The target was a SnoaL-like domain-containing protein from Phycisphaerae.

Target sequence: MAKKSKKSPAPKPAAKKSASKKPAAKKPAKSGAKSGASKLAPKPVSSGKGATPAEIGAAVVAHLNSGAMSDTPLWDKFWSDAIESIEGSGMGWAGRKAMEAKCAEFMGENEILGCRASGPFVGATGFAVHIEIELKPKGGDVMQMKEVAVYTVKNGKVVREEFMYGGC

Starting binder sequence: SAKEALELLKKLYKEFMELQGSDGGIDKETALEILEAAQDLRNAFMKGLVDPNMTSEDIREFFYLRSELKSKIKKFLKKQ

Predicted starting complex, target first:
């Protein structure tokens, strides 16, 4: 039973703790009751079905910052079985199981030492998160990886995730 | 199927550990053959993931065991 490996998704949402998000600034309660007078546009028509991009994005960021050992609860709740997962190389992985396999392969080759997420940066069709991961490849040195992850949301589910790496 | 690839990987892992512990040990060519087989199982596993009975735990186990086996074989080969 002593399997000792950190199980986290792919080179993405690693399960390590990162304290960049703080819940300290508790808001005066409510959430959507913003000043309606300053927003006279028609209400979004498709926002009544399932979780919104903002809700999913908040859950993703909280999960990534939580030190969680597994992303399976997040995927079970918010990921489409037909998810497309696209890496910065341009390689794509179609379907929930292929995405999980990509993640499990990465976790088998790397020890995740820490993870910190910033965001979400929300639009009507999805959200983006900036992710910083400290990791140690097997046989290699500790390194830092920074990426932007972009998620497309349809009908309350994430249907595409895209990762962009590089830069400082 | 992906389940079959996982079972084959478990057999390769057991075979390597048993041969490595036997008198005479495992020879270098056999260790390299096991390493190649473990690497080749990755493609068979990925192609078989349409199996509705594969679970997230099965997927994680496959890649954990594959990584562990590769690491053990590489350490053995360095000692040769």
């Amino acid at each position: 039973m002593a399997k000792k490996s950190k199980k986290s998704p792919a080179p993405k949402p690693a399960a390590k703790k990162s304290a960049s998000k703080k819940p300290a600034a508790k808001k005066p309660a409510k959430s959507g009751a913003k000043s309606g007078a300053s927003k006279l546009a028609p209400k979004p028509v498709s926002s009544g079905k399932g979780a919104t991009p903002a809700e999913i994005g908040a859950a993703v960021v909280a999960h990534l910052n939580s030190g969680a050992m597994s992303d399976t609860p997040l995927w079970d709740k918010f990921w489409s079985d037909a998810i497309e997962s696209i890496e910065g190389s341009g390689m794509g992985w179609a379907g929930r199981k292929a995405m999980e396999a990509k993640c499990a392969e990465f976790m088998g080759e790397n020890e995740i030492l820490g993870c910190r997420a910033s965001g979400p940066f929300v639009g009507a069709t999805g959200f983006a998160v900036h992710i910083e991961i400290e990791l140690k490849p097997k046989g290699g040195d500790v390194m830092q990886m920074k990426e932007v992850a972009v998620y497309t949301v349809k009908n309350g589910k994430v249907v595409r995730e895209e990762f962009m790496y590089g830069g400082c | 199927s992906a389940k079959e690839a996982l079972e084959l990987l478990k057999k390769l892992y057991k075979e390597f550990m048993e041969l490595q512990g036997s008198d005479g040990g495992i020879d270098k060519e056999t260790a390299l053959e096991i390493l190649e087989a473990a690497q080749d199982l990755r493609n068979a596993f990925m192609k078989g993931l349409v199996d509705p009975n594969m679970t997230s735990e099965d997927i994680r186990e496959f890649f954990y065991l594959r990584s562990e086996l590769k690491s053990k074989i590489k350490k053995f080969l360095k000692k040769q």

All structures and effects on binding described here were computed, and none was measured in an experiment.

The first variant, V50Q+E68D, ranked worse than the starting design. The binder's Glu68 had formed a salt bridge with the target's Lys138, whereas Asp68 lay against the target's Trp93 in a different binding arrangement. Gln50 only brushed the target's Gly139 to Asp141. Aspartate keeps the charge but is one carbon shorter, so lost reach may have mattered, although the substitutions were not tested separately. Neither was kept.

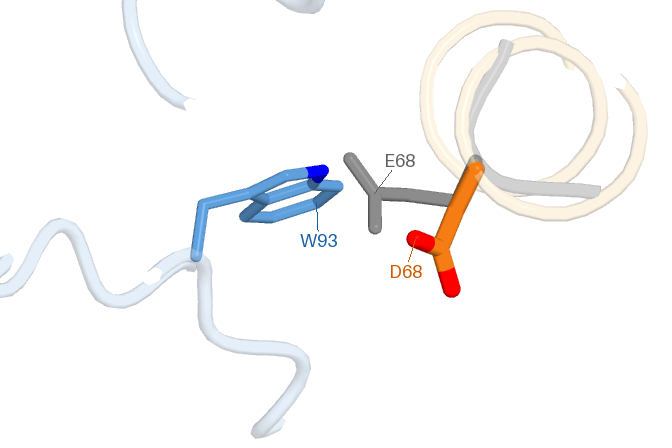
E68D near the target's Trp93, with the old binder laid onto the new pose, the old side chain in gray, the new one in orange and target residues in blue. Throughout, dashed lines are the polar contacts of just the one model drawn; the text counts only contacts that most of the models share.

L49V left the predicted binding essentially unchanged. Like the leucine before it, valine in the binder's second helix only grazed the target's Lys97, Ala98 and Ala101. The binder moved somewhat, and its Glu68 lost the salt bridge to Lys138. The starting design remained the best so far.

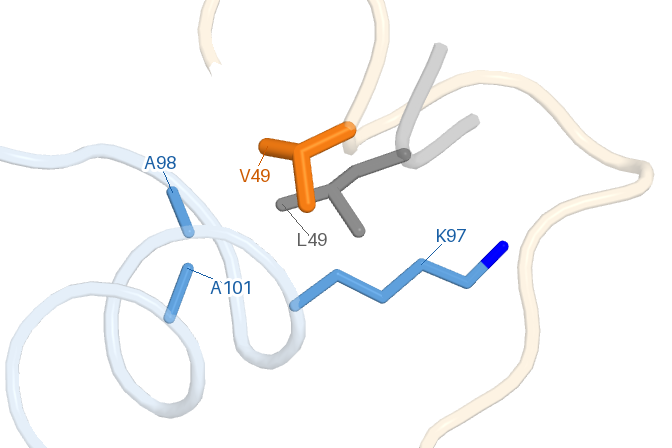
L49V beside the target's Lys97, Ala98 and Ala101.

R42V was predicted to impair binding severely. Arg42, also in the second helix, had rested against the target's Glu105 and formed a salt bridge with it. Valine has neither the length nor the charge to do so, and the binder could no longer be placed reliably. This suggested that the arginine was an anchor, and it was retained.

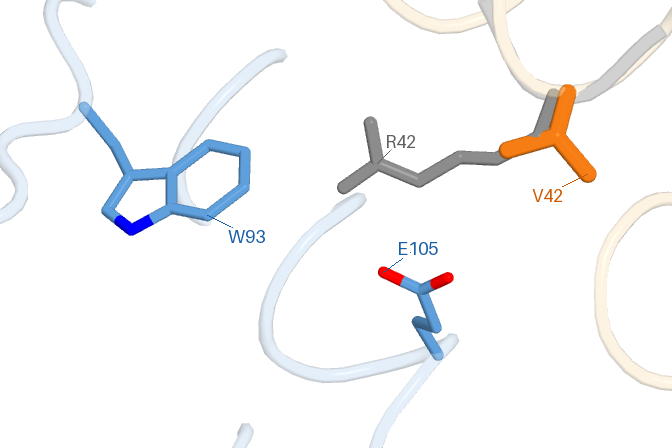
R42V with the target's Trp93 and Glu105, the variant laid onto the earlier design's pose.

With M46Y+V50Q+K74R, the modelled interaction got stronger. The binder's Met46 had lain against the target's Trp93 and Ala101. In a somewhat adjusted pose, Tyr46 kept that packing and added a hydrogen bond to the target's Glu105. Tyrosine suits a nonpolar patch bordered by an acid, since its ring covers the patch and its hydroxyl can donate to the carboxylate. Positions 50 and 74 made no lasting contact before or after, so the tyrosine was the likeliest contributor, though it was not isolated. All three substitutions were carried forward.

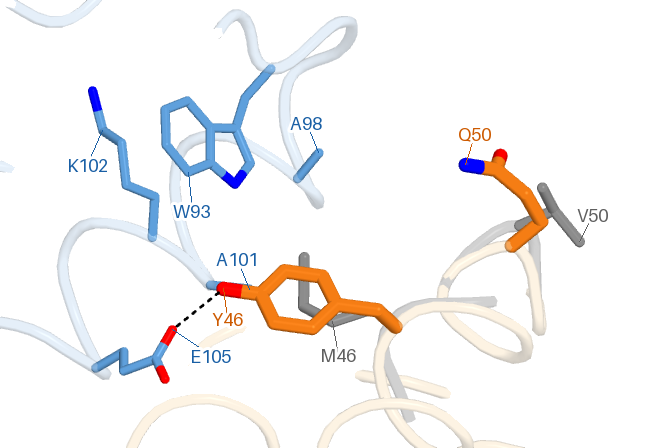
M46Y and V50Q with the target's Trp93, Ala98, Ala101, Lys102 and Glu105.

I59H ranked far worse than this new best design. Ile59, in the binder's third helix, had nestled against the target's Lys97, Glu100 and Ala101. His59 found no stable partner, and the binder settled in another orientation. A flat, polar ring was probably a poor replacement for a branched hydrocarbon on a surface offering an alanine methyl group and the aliphatic stems of charged residues. Isoleucine stayed.

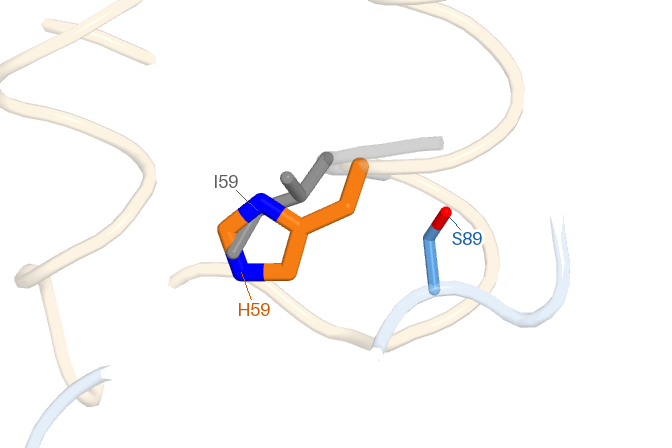
I59H near the target's Ser89, with the old binder laid onto the new pose.

L49M+D51A was expected to hurt binding greatly and was set aside. The binder's Leu49 had been in contact with the target's Ala98, and Asp51, in the following loop, had made a backbone hydrogen bond with the target's Lys97. The variant yielded no dependable model of the complex. Alanine can make the same backbone bond, but aspartate may have helped shape the loop; alternatively, the longer methionine may have fitted badly.

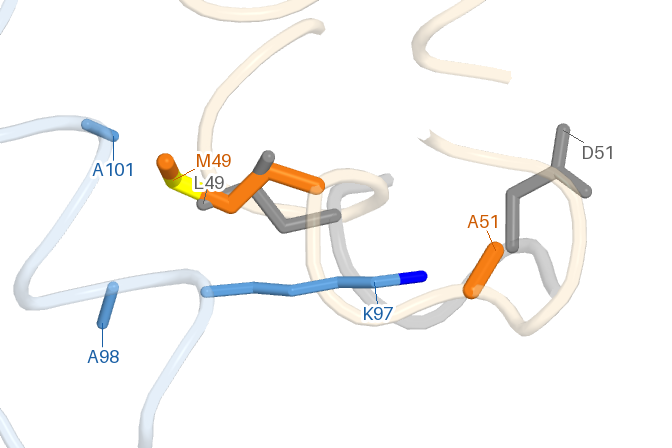
L49M and D51A with the target's Lys97, Ala98 and Ala101, the variant laid onto the earlier design's pose.

For F63V+K70R, the predicted interaction was much weaker, and neither substitution was kept. Phe63 in the binder's third helix had covered the target's Ala101, Ala104 and Glu105, while Lys70 had by then only a marginal contact with the target's Glu109. No clear binding arrangement remained. Small alanines leave room on a helix surface that a phenyl ring can fill and valine cannot, making F63V the more plausible cause.

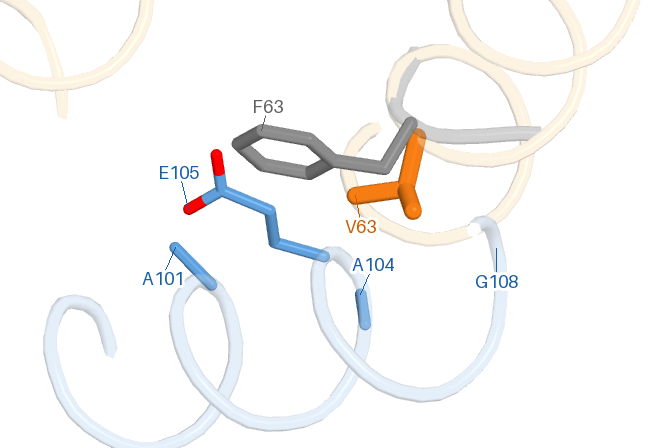
F63V with the target's Ala101, Ala104, Glu105 and Gly108, the variant laid onto the earlier design's pose.

S67E+E68Y ranked far below the best design so far and was discarded. The binder's Ser67 had sat against the target's Gly108, hydrogen bonding to its backbone and to Lys138, and Glu68 had paired with that same lysine. With both replaced, the binder's position became uncertain. Glutamate may have been too bulky so close to the target's backbone and unwelcome near its Glu105 and Glu109, while tyrosine could not supply a salt bridge.

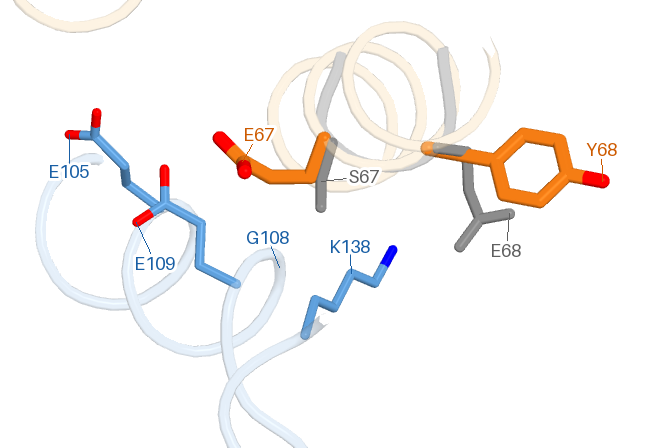
S67E and E68Y with the target's Glu105, Gly108, Glu109 and Lys138, the variant laid onto the earlier design's pose.

R42G+R66Y+E68M was predicted to impair binding sharply and was not adopted. It removed the salt bridges from the binder's Arg42 and Arg66 to the target's Glu105, and from Glu68 to Lys138, leaving no credible pose. Since replacing Arg42 alone had already been very damaging, this variant said little about Arg66 or Glu68 individually.

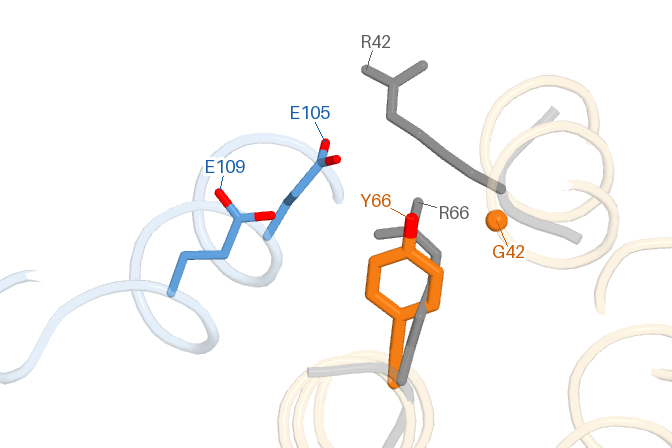
R42G and R66Y with the target's Glu105 and Glu109, the variant laid onto the earlier design's pose.

F63E on its own made the modelled interaction far weaker. In place of the ring covering the target's Ala101, Ala104 and Glu105, it offered a carboxylate, and the binder could not be positioned with confidence. Lost nonpolar packing and repulsion from Glu105 were both plausible reasons. Phe63 was retained, now with direct evidence of its importance.

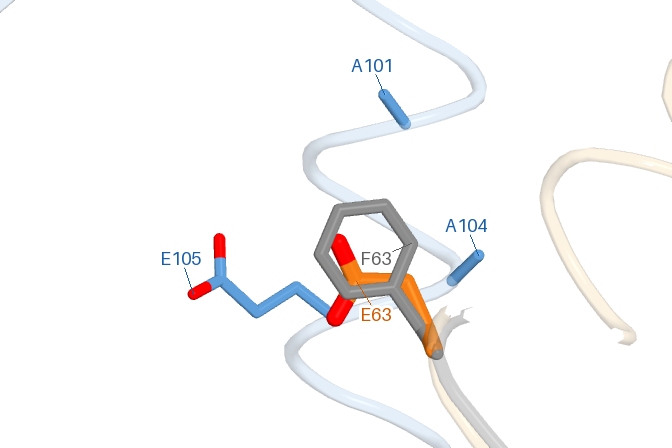
F63E with the target's Ala101, Ala104 and Glu105, the variant laid onto the earlier design's pose.

L49V+F63E+K70N also ranked far worse, again without a reliable complex, and was dropped. Besides removing the phenyl ring, it shortened the binder's side chains facing the target's Ala98 and Glu109. F63E had been enough to cause such a loss by itself, so the other substitutions could not be judged, except that they did not compensate.

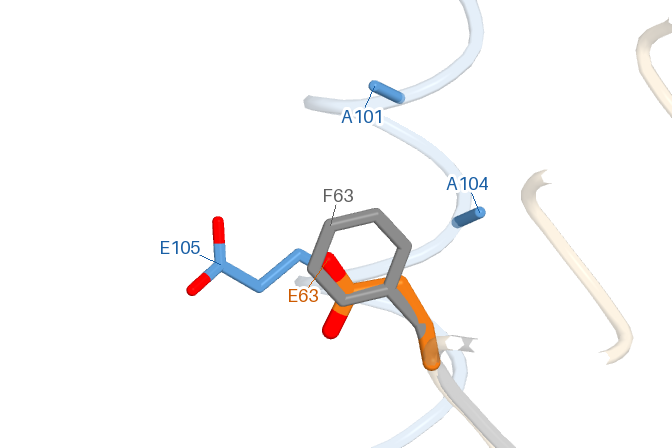
F63E, from the triple variant, with the target's Ala101, Ala104 and Glu105, laid onto the earlier design's pose.

I26L+Y46R+L49V was expected to hurt binding. The binder's Arg46 still lay against the target's Trp93 but lacked the tyrosine's contact with Ala101 and its hydrogen bond to Glu105. As the binder shifted, Val49 touched Lys97 as well as Ala98, and Gln50 gained hydrogen bonds to the backbone of those target residues. Position 26 made no steady contact either way. The gains apparently did not offset the loss of the ring, and the variant was not kept.

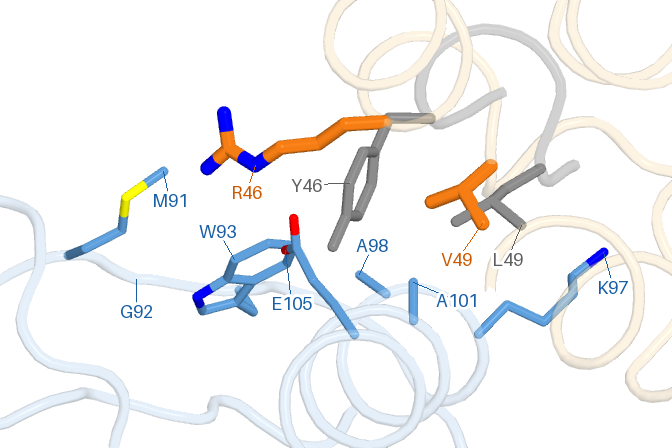
Y46R and L49V with target residues including Trp93, Lys97, Ala98, Ala101 and Glu105.

L49P+I59Y+S67A ranked worse and was likewise left behind. The binder adopted a different arrangement, in which Pro49 was out of contact and Ala67, lacking serine's hydroxyl, only skimmed the target's Glu105. Tyr59 left the isoleucine's site to hydrogen bond with the target's Asn110 and lie against Pro137, Met143 and Met145. Proline may have distorted the second helix, or the ring may not have fitted the original site; the effects could not be separated.

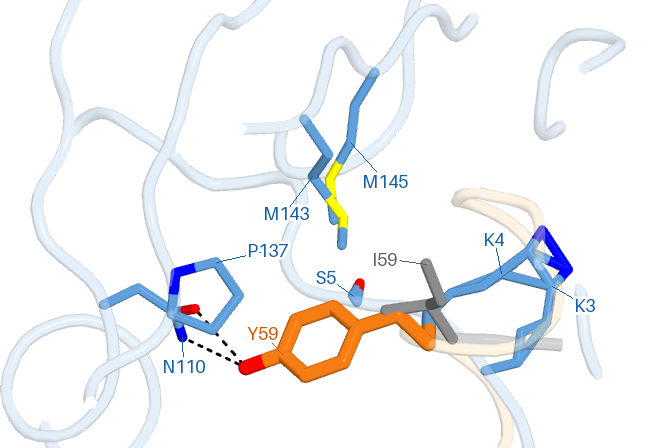
I59Y with target residues including Asn110, Pro137, Met143 and Met145, the old binder laid onto the new pose.

L49V, tried alone on the best design so far, was predicted to improve binding and was carried forward. Where the binder's Leu49 had contacted the target's Ala98, Val49 fitted against both Lys97 and Ala98. Tyr46 also gained a hydrogen bond to the backbone of the target's Ala101, and Gln50 one to the backbone of Ala94. The shorter side chain may have let its neighbours settle closer. The same substitution had made no real difference to the starting design, so its benefit appeared to depend on the surrounding residues, plausibly Tyr46 and Gln50.

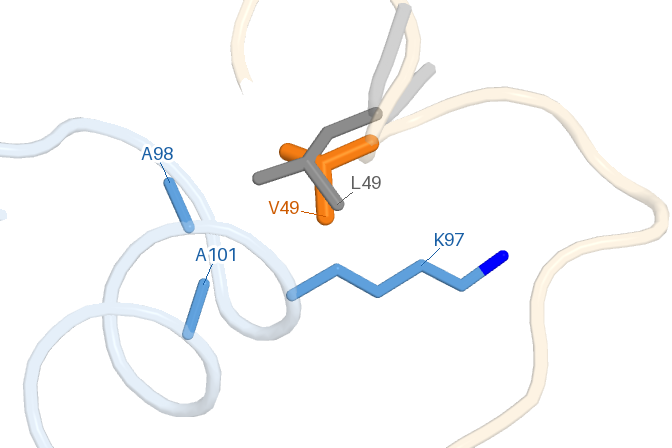
L49V with the target's Lys97, Ala98 and Ala101, the old binder laid onto the new pose.

With A37R+R60K, the modelled interaction got weaker, and the valine variant remained the best design so far. Position 37 in the binder's second helix had no steady partner before or after. Arg60 in the third helix had lightly touched the target's Thr72 and Ala104, and Lys60 was just as peripheral, near Ser70 and Thr72. These contacts did not explain the decline.

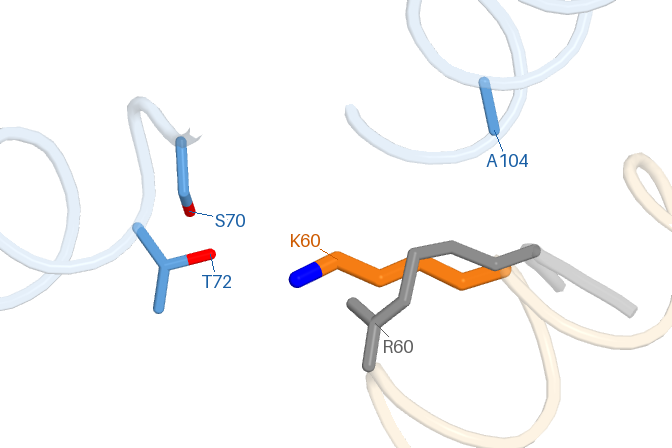
R60K with the target's Ser70, Thr72 and Ala104.

S67G+F76W ranked better and became the best design so far. The binder's Gly67 gave up serine's hydrogen bonds and only brushed the target's Gly108 and Lys138, but the binder shifted and its Arg66 gained a salt bridge to the target's Glu109. Removing the side chain may have allowed the third helix to seat more favorably. Trp76, like the phenylalanine before it, stayed clear of the target, yet it could have acted through the binder's own packing, so neither substitution could take sole credit.

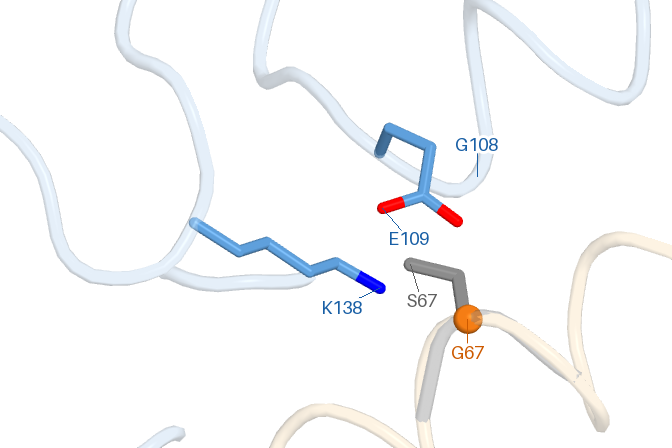
S67G with the target's Gly108, Glu109 and Lys138, the old binder laid onto the new pose.

E33A+Q39L+M54V was expected to hurt binding substantially and was rejected. Positions 33 and 39 in the binder's second helix made no persistent contact in either design. Met54, in the loop before the third helix, had formed a backbone hydrogen bond with the target's Lys97, which Val54 lost as the pose moved. A beta-branched residue may have altered the loop's shape, although indirect effects of the other substitutions remained possible.

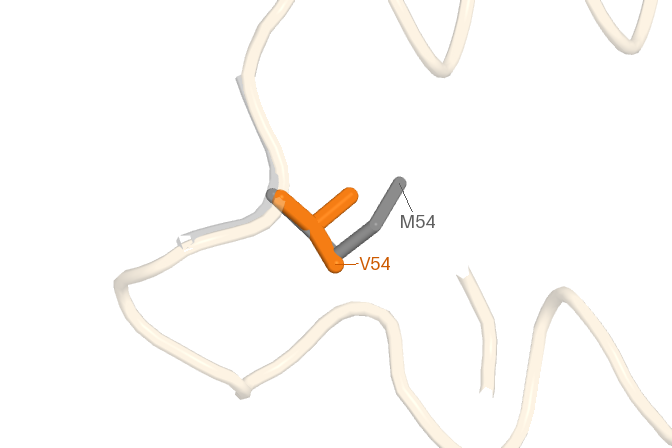
M54V with the old binder laid onto the new pose and no target residue close enough to be drawn.

E68N was predicted to impair binding severely, so glutamate was retained. The binder's Glu68 had formed its salt bridge with the target's Lys138, whereas the shorter, neutral asparagine held no contact and the binder shifted. Together with the earlier variant carrying aspartate, this suggested a need for both charge and reach. That need may have depended on context, since the first L49V variant had lost the same bridge at no clear cost.

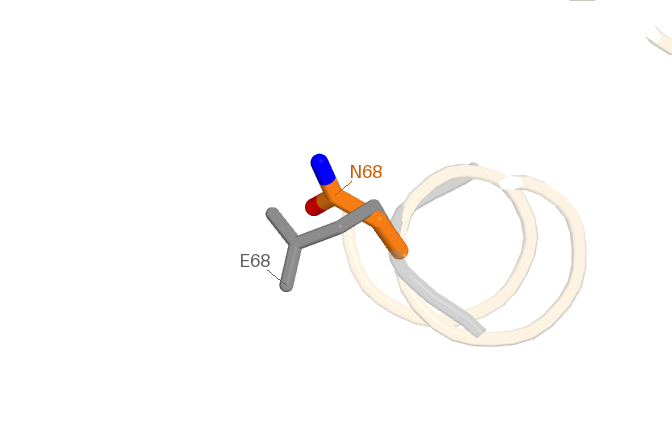
E68N with the old binder laid onto the new pose and no target residue near enough to be shown.

The best design overall carried M46Y+L49V+V50Q+S67G+K74R+F76W. It ranked far better than the starting design, and its interface was predicted with confidence.

Final binder sequence: SAKEALELLKKLYKEFMELQGSDGGIDKETALEILEAAQDLRNAFYKGVQDPNMTSEDIREFFYLRGELKSKIRKWLKKQ

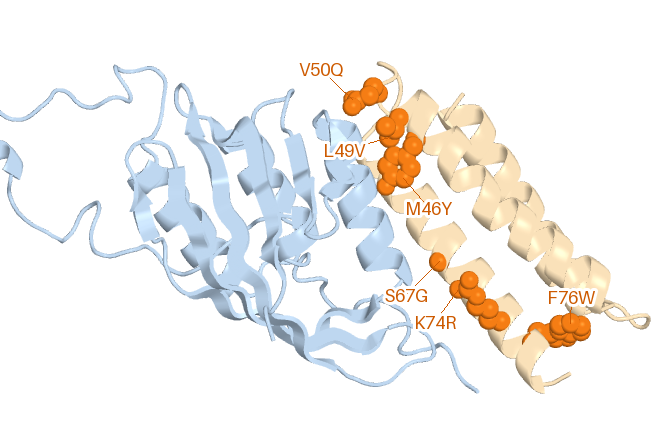
The whole final complex, with the target in pale blue, the binder in pale orange and the side chains that differ from the start as orange spheres.

For this target, the predictions favored a nonpolar centre laid along the helix from Lys97 to Glu109, with complementary charges around it. On the binder, that meant phenylalanine at 63 over the target's Ala101, Ala104 and Glu105, and isoleucine at 59 against Lys97, Glu100 and Ala101. Tyrosine at 46 combined packing against Trp93 with hydrogen bonding, and in its company a compact valine was preferred at 49.

The favored charges were arginine at binder position 42 for the target's Glu105 and glutamate at 68 for Lys138, both supported by single substitutions. Arg66 and Lys70 added salt bridges to the target's acidic patch, and Ser56 hydrogen bonded to Glu100, but these were not tested individually. The best models also had glycine at 67, facing the target's Gly108, and a loop in which Gln50, Asp51 and Met54 hydrogen bonded with the target's Ala94 and Lys97.

The predictions argued most clearly against a charged residue at 63, a polar ring at 59, and short, neutral side chains at 42 or 68. Less directly, they discouraged shrinking Phe63, replacing Tyr46 with arginine, putting a large acidic residue at 67 and disturbing the loop at 51 or 54.